# Changes to a minibinder against a putative flavoprotein

The target is a putative flavoprotein from Micromonosporaceae.

Target sequence: MTLYLIVCATGPAPGAGELVTLSQRAGWDVQVVATPLALDFLDLAAIEEQTGRPVRSRYRLPSEPKPPRPEAIIVAPASYNTINKFALGIADTYPLGLLAEAPGLGIPVVILPSVNPSLAGRVPYQASVARLRAEGVELLDPPPAGAFPWHTALEALSRRLP

Starting minibinder: GPARYSNAELDASIAIYVEAQAKRERGEDPRPELTPKQRVVYDFLERELAEAEGPIPFKNKEAMAKVARRILERGAREGVLEIEDQ

Folding the sequences together gives this model.
Amino acid sequence: MTLYLIVCATGPAPGAGELVTLSQRAGWDVQVVATPLALDFLDLAAIEEQTGRPVRSRYRLPSEPKPPRPEAIIVAPASYNTINKFALGIADTYPLGLLAEAPGLGIPVVILPSVNPSLAGRVPYQASVARLRAEGVELLDPPPAGAFPWHTALEALSRRLP
Amino acid sequence: GPARYSNAELDASIAIYVEAQAKRERGEDPRPELTPKQRVVYDFLERELAEAEGPIPFKNKEAMAKVARRILERGAREGVLEIEDQ
Repeated sequence: MTLYLIVCATGPAPGAGELVTLSQRAGWDVQVVATPLALDFLDLAAIEEQTGRPVRSRYRLPSEPKPPRPEAIIVAPASYNTINKFALGIADTYPLGLLAEAPGLGIPVVILPSVNPSLAGRVPYQASVARLRAEGVELLDPPPAGAFPWHTALEALSRRLP
Repeated sequence: GPARYSNAELDASIAIYVEAQAKRERGEDPRPELTPKQRVVYDFLERELAEAEGPIPFKNKEAMAKVARRILERGAREGVLEIEDQ
């Protein structure tokens, strides 16, 4: 079963390998997908070594193998920008394109935000959260300061699977 | 053309940025004193990291410095600055 881990450009992103490890231990075949800026946050070689696949950030070239289809998606860490764009139906990057199609394809989506309290308190963000939750997206509350709770995303995903 | 940096000049500029972020996290005035060349790096990192949405702090200064270096290396590929002797 293939899990897509979408990584946004926030402070926790360098630690995304922890969630890859947790997901692999749970039996997932993991494809990491990075937003354009998140490519700079990741040790791409280390992630590729860990998953057996290069990190993706764009649609494949015709010469490249087709990636496996996602059976589930975790967005972790998820940025304010990515959450708002997803809620508005903006699909102008590969990660957003995956997200835009996921609800219509019945692919479960879990979002673990990395959004500080001043941004989380903004009306546009709260409206985005409500809209996404109404579409069946499992959007977790932003975690408190401290160690980023990668495991909560995987636990939330497990509760949504048969 | 764009400003050219040795690796030592980039490391020094990154250290200034990392310390400014640490000051901001402590609630201190983060504004560093910058030469014109250091200003180019500082402003580019601020602009590029603005979309990180006021980060949850990086695990440590070393992690932040690695990300800053990668951003600057991408900036060099885009012609924003030049890096000597890669």

All structures here, and every gain or loss in binding, are computational predictions that no measurement has confirmed.

## A52F+I71Q

The first mutant alters two positions of the starting design. A52, in a binder loop, grazes target A9 and F41, while I71, in the binder's third helix, rests against target D40.

The pair is strongly disfavored by the calculation, and the starting design remains the incumbent, the best so far. No reliable bound arrangement emerges. Phenylalanine may be too bulky for the space around the alanine, or glutamine may pack less well than isoleucine, but the two effects cannot be separated.

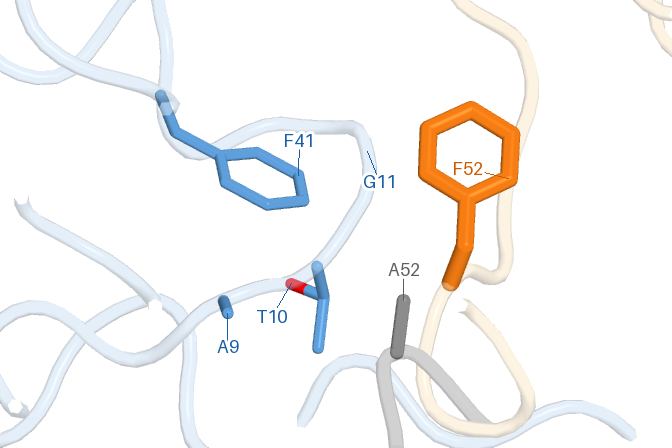
The A52F change beside target A9, T10, G11 and F41, with the old side chain gray, the new one orange and the target's residues blue. Each close-up shows one of several predicted models, with close polar atoms joined by dashes; only those that persist from model to model count as bonds in the text.

## R70N

Binder R70, in the third helix, lies against target D40 and hydrogen bonds to its backbone. With asparagine in its place, predicted binding is about the same, and the incumbent stays.

N70 keeps both the packing and the hydrogen bond. A backbone carbonyl can accept a bond from a neutral amide as well as from arginine, so the length and charge of R70 appear dispensable in this pose.

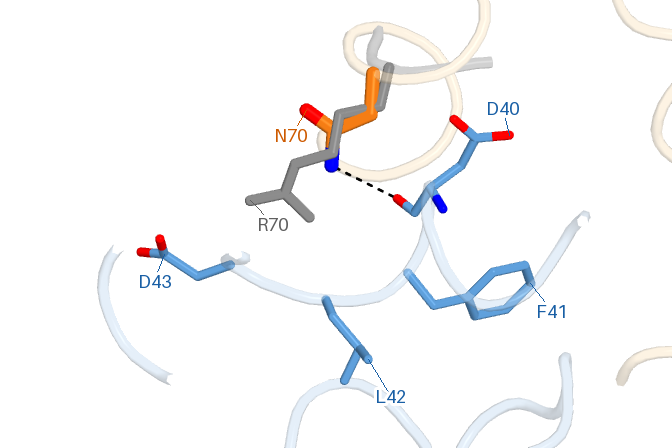
The R70N change with target D40, F41, L42 and D43.

## I56Y

This mutant puts tyrosine at binder loop position 56, where isoleucine only brushes target G11. The calculation shows no real preference, and the change is not kept.

The tyrosine reaches target P12, S114, P143 and F148, and hydrogen bonds to the backbone of P144. These added contacts bring no predicted gain, perhaps because ordering a loop and stripping water from a hydroxyl offset their value.

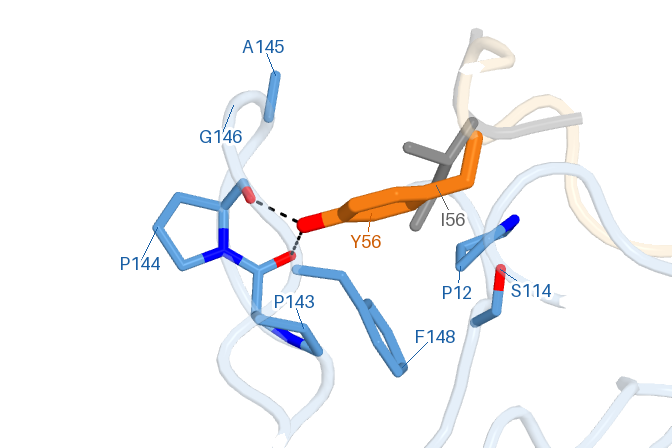
The I56Y change among target P12, S114, P143, P144 and F148.

## V67S

V67, on the binder's third helix, sits against the ring of target F41. Replacing it with serine is predicted to diminish binding sharply, so valine stays.

The mutant cannot be placed on the target with confidence. Serine is smaller and polar, and the likely cost is the loss of nonpolar cover for an aromatic ring that binder L49 also touches.

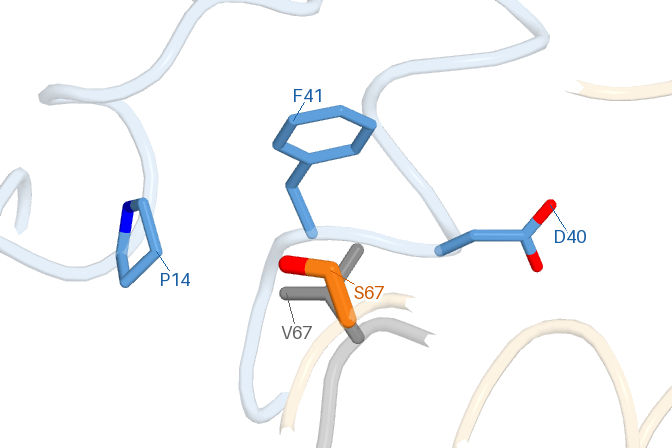
The V67S change near target P14, D40 and F41.

## E51K

Here the charge is reversed at binder E51, a loop residue in marginal contact with target L37 and N81. The mutant is a poorer predicted binder and is set aside.

It has no dependable pose, and the faint original contacts do not explain the loss. One possibility is that a long, positive side chain is poorly accommodated in this part of the loop.

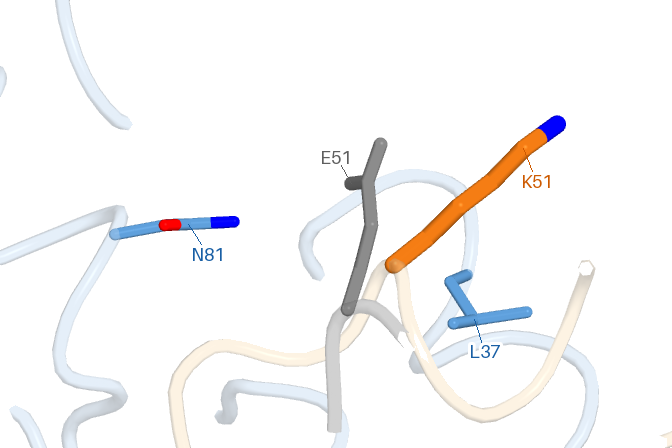
The E51K mutant laid onto the incumbent's pose, with target L37 and N81.

## E51V+R74N

Binder E51, at the fringe of target L37 and N81, now becomes valine. Asparagine also replaces R74, which forms a salt bridge from the binder's third helix to target D40.

The calculation disfavors the combination, and neither change is kept. No trustworthy complex is found. A short, neutral asparagine cannot reproduce the salt bridge, which is a plausible cause, although a branched valine could also constrain the loop.

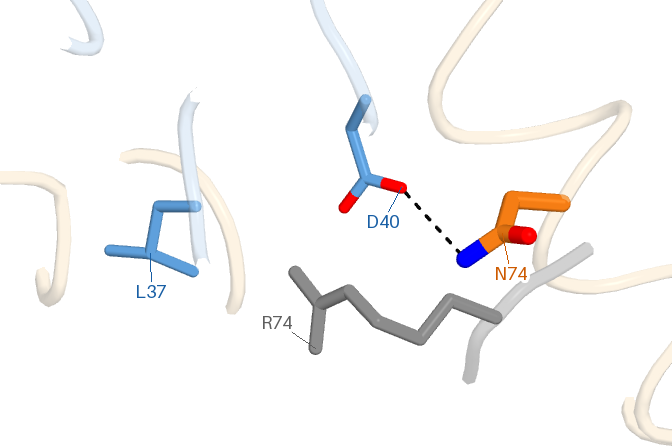
The R74N change with target L37 and D40.

## E53M+R74N

This mutant pairs the same replacement of R74, the partner of target D40, with methionine at binder loop position 53. The original E53 lies against target S79, Y80, N81 and L119 and hydrogen bonds to the backbone of Y80.

Together the changes are predicted to diminish binding, leaving the incumbent in place. The bound geometry is uncertain. Each change removes a group suited to a polar interaction. Since both mutants containing R74N lose ground, suspicion falls on the missing salt bridge, but neither tests it alone.

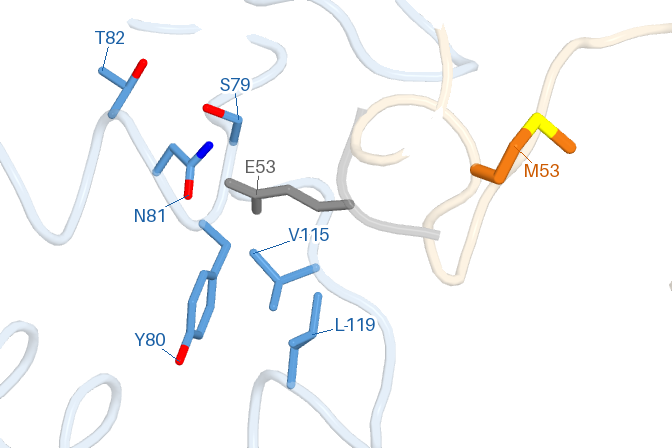
The E53M change laid onto the incumbent's pose, near target S79, Y80, N81 and L119.

## R70V

Valine is next at binder position 70, where arginine touches target D40 and bonds to its backbone. The result is a far poorer predicted binder, and arginine is retained.

No convincing pose remains to inspect, but the comparison with R70N is useful. Asparagine also lacks the charge, yet keeps the hydrogen bond and is tolerated. Valine has no side-chain donor and is an indifferent helix former. The position therefore seems to need a polar group that can bond to the target's backbone.

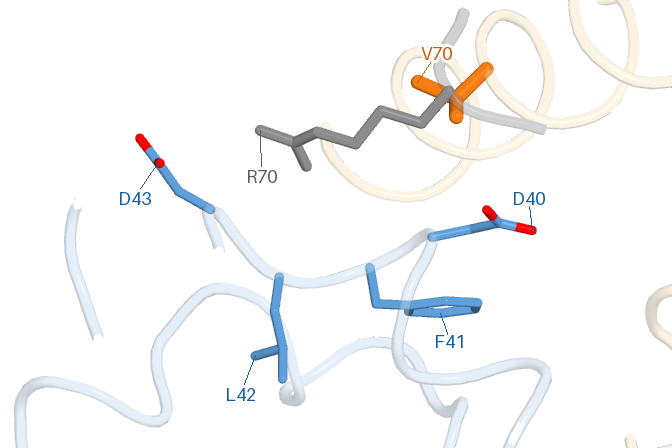
The R70V change beside target D40, F41, L42 and D43.

## P57K+A63T

Lysine replaces P57 in the binder's loop, and threonine replaces A63 in its third helix. Neither original residue has a consistent contact with the target.

This pair is predicted to boost binding greatly, and the mutant becomes the incumbent. T63 settles against target P14, K57 just skims target G11, and the binder shifts its pose. In the new arrangement, binder I56 meets target T10 and F41, binder F58 lies against target G11, P14 and F41, and binder E53 has lost its former contacts.

Removing proline may free the loop to lay its nonpolar side chains on the target, while threonine offers more surface to the P14 ring than alanine does. Either change, or both, could be responsible.

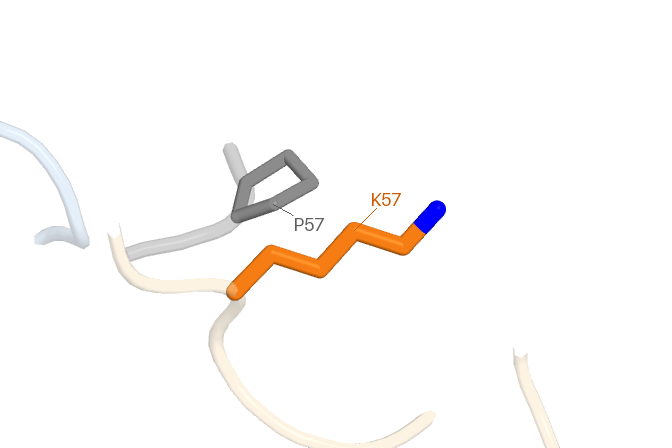
The P57K change, with no target residue near enough to be drawn.

## E53L+I56V

In the new incumbent, binder E53 has no lasting partner, and binder I56 touches target T10 and F41. Changing them to leucine and valine leaves predicted binding essentially level, so the incumbent is unchanged.

L53 finds no steady partner either. V56 keeps target T10 and exchanges F41 for P12 and S114, while the backbone of binder P55 gains a hydrogen bond to target N116. The loop appears to trade one set of contacts for another of similar worth.

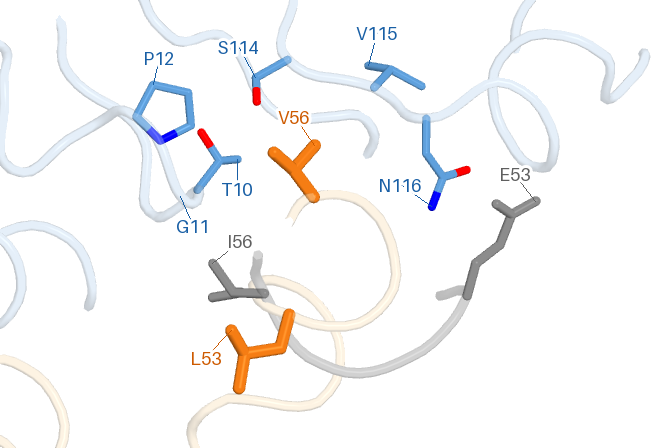
The E53L+I56V changes, with the old binder laid onto the new pose near target T10, P12, S114 and N116.

## L49F+F58P

L49, in the binder's second helix, leans on target F41, and binder F58 covers target G11, P14 and F41 from the loop. The mutant enlarges the first to phenylalanine and turns the second into proline.

The calculation disfavors it heavily, and both changes are dropped. With no credible pose, the cause must be inferred. A larger residue at 49 could crowd target F41, while proline at 58 removes an aromatic surface and restricts the backbone.

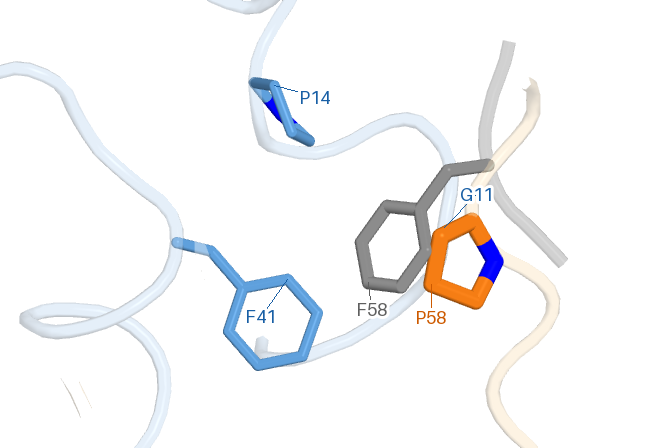
The F58P change with target G11, P14 and F41.

## F44Y+E53D

This mutant adds a hydroxyl to F44, in the binder's second helix, and shortens the acidic side chain at loop position 53. Neither residue steadily touches the target in the incumbent.

It is a better predicted binder, and both changes are carried forward. Y44 still makes no stable contact, whereas D53 now rests against target L119. The shorter side chain may fit this edge of the site more neatly, though an indirect contribution from Y44 cannot be excluded.

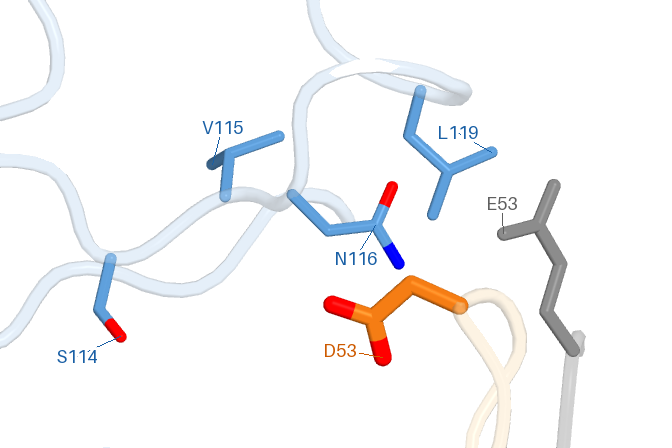
The E53D change, with the old binder laid onto the new pose beside target S114, V115, N116 and L119.

## A52V+R74L

Binder A52, now in glancing contact with target L119, becomes valine. Leucine replaces binder R74, which lies along target D40 and forms a salt bridge with it.

The changes are predicted to diminish binding severely, and the incumbent stands. No well-defined complex results. Leucine would leave the target's carboxylate beside a nonpolar group with no compensating charge, in keeping with the earlier losses when R74 is replaced. However, the other mutant that enlarges A52 also fares very badly, so crowding in the loop is another candidate.

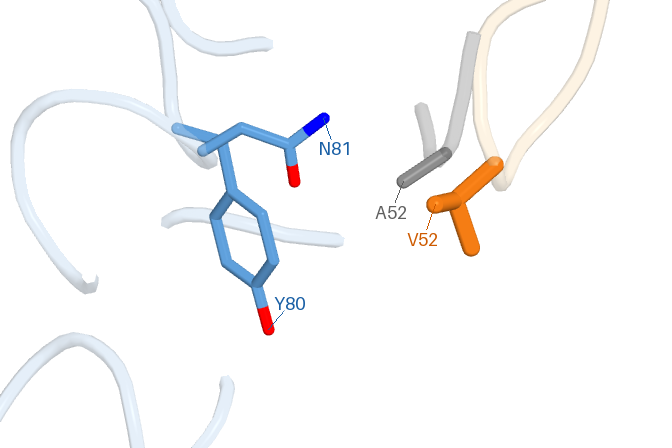
The A52V change laid onto the incumbent's pose, with target Y80 and N81.

## F58T

Binder F58, which spans target G11, P14 and F41, is now changed alone, to threonine. This mutant is strongly disfavored by the calculation, so phenylalanine stays.

Its position on the target is unresolved. Glycine, proline and phenylalanine together offer a surface well suited to a broad ring, and a small, partly polar threonine probably cannot cover it. Loss of this ring could also be enough to account for L49F+F58P, leaving the effect of L49F unknown.

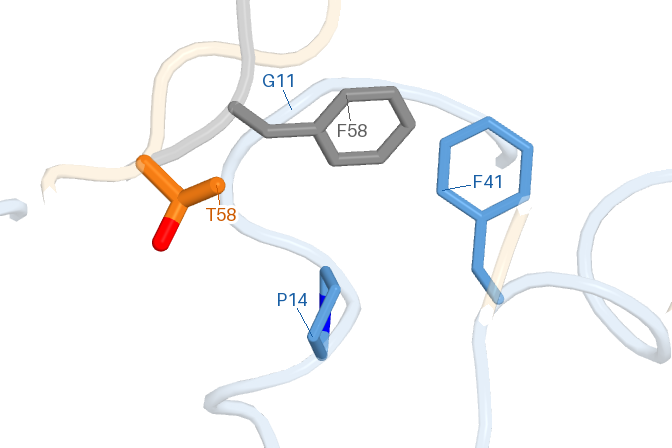
The F58T change beside target G11, P14 and F41.

## E51G

Glycine removes the side chain of binder E51, which in the current pose only grazes target A9. The change is favored by the calculation and joins the incumbent.

G51 has no persistent target contact, but nearby binder D53 gains packing against target N116. Glycine permits backbone angles that other residues resist, and may let the loop settle more closely. Lysine and valine also remove the negative charge but offer no such freedom, which fits their outcomes, although both are tested before the pose shift and valine only alongside R74N.

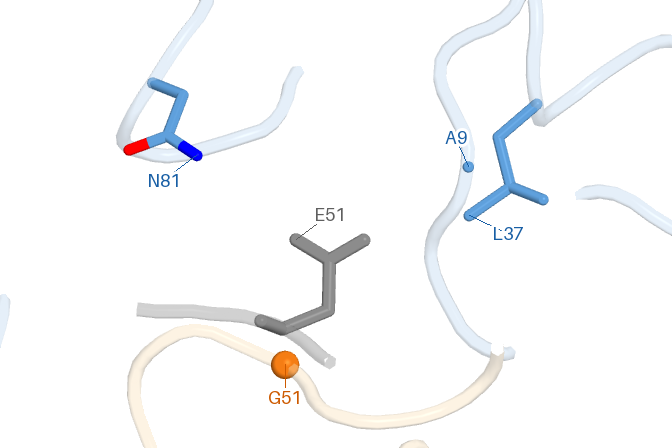
The E51G change with target A9, L37 and N81.

## F44Y+E51G+E53D+P57K+A63T

The last incumbent carries these five changes. It is the best design overall and a far better predicted binder than the start, with a confidently modelled interface.

Final sequence: GPARYSNAELDASIAIYVEAQAKRERGEDPRPELTPKQRVVYDYLERELAGADGPIKFKNKETMAKVARRILERGAREGVLEIEDQ

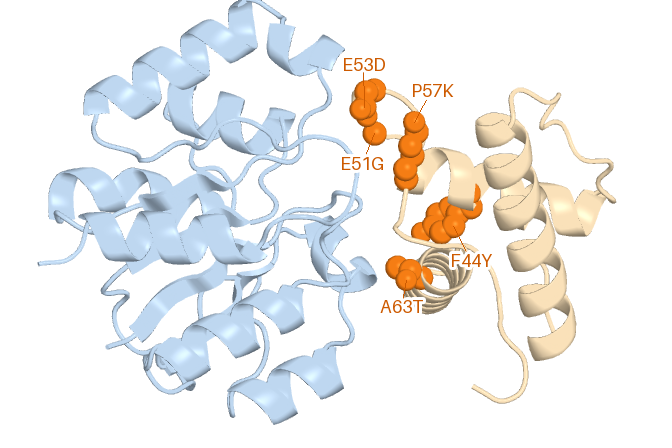
The whole final complex, with the target pale blue, the binder pale orange and the side chains that differ from the start as orange spheres.

## What this target wants from a binder

The predictions favor nonpolar cover for target F41 and its neighbors T10, G11 and P14. Binder L49, I56, F58 and V67 gather around the F41 ring, and T63 extends the cover over P14. The clearest requirements are a broad aromatic side chain at 58 and a hydrophobic one at 67, while position 56 is more tolerant.

Around target D40, they favor polar partners on the binder's third helix, alongside the packing of I71. Position 70 appears to need a hydrogen bond donor, and in the final design its arginine bonds to the backbone of target D40, F41 and L42. Arginine at 74 supplies the salt bridge. Every mutant lacking it is a poorer predicted binder, though each carries a second change.

In the binder's loop, the favored combination is glycine at 51, a short aspartate at 53 that hydrogen bonds to target N116 and touches L119, and lysine in place of proline at 57, tested only together with T63.

The predictions argue against small polar residues at binder positions 58 and 67, valine at 70 and lysine at 51, and less certainly against added bulk at 52 or a neutral residue at 74.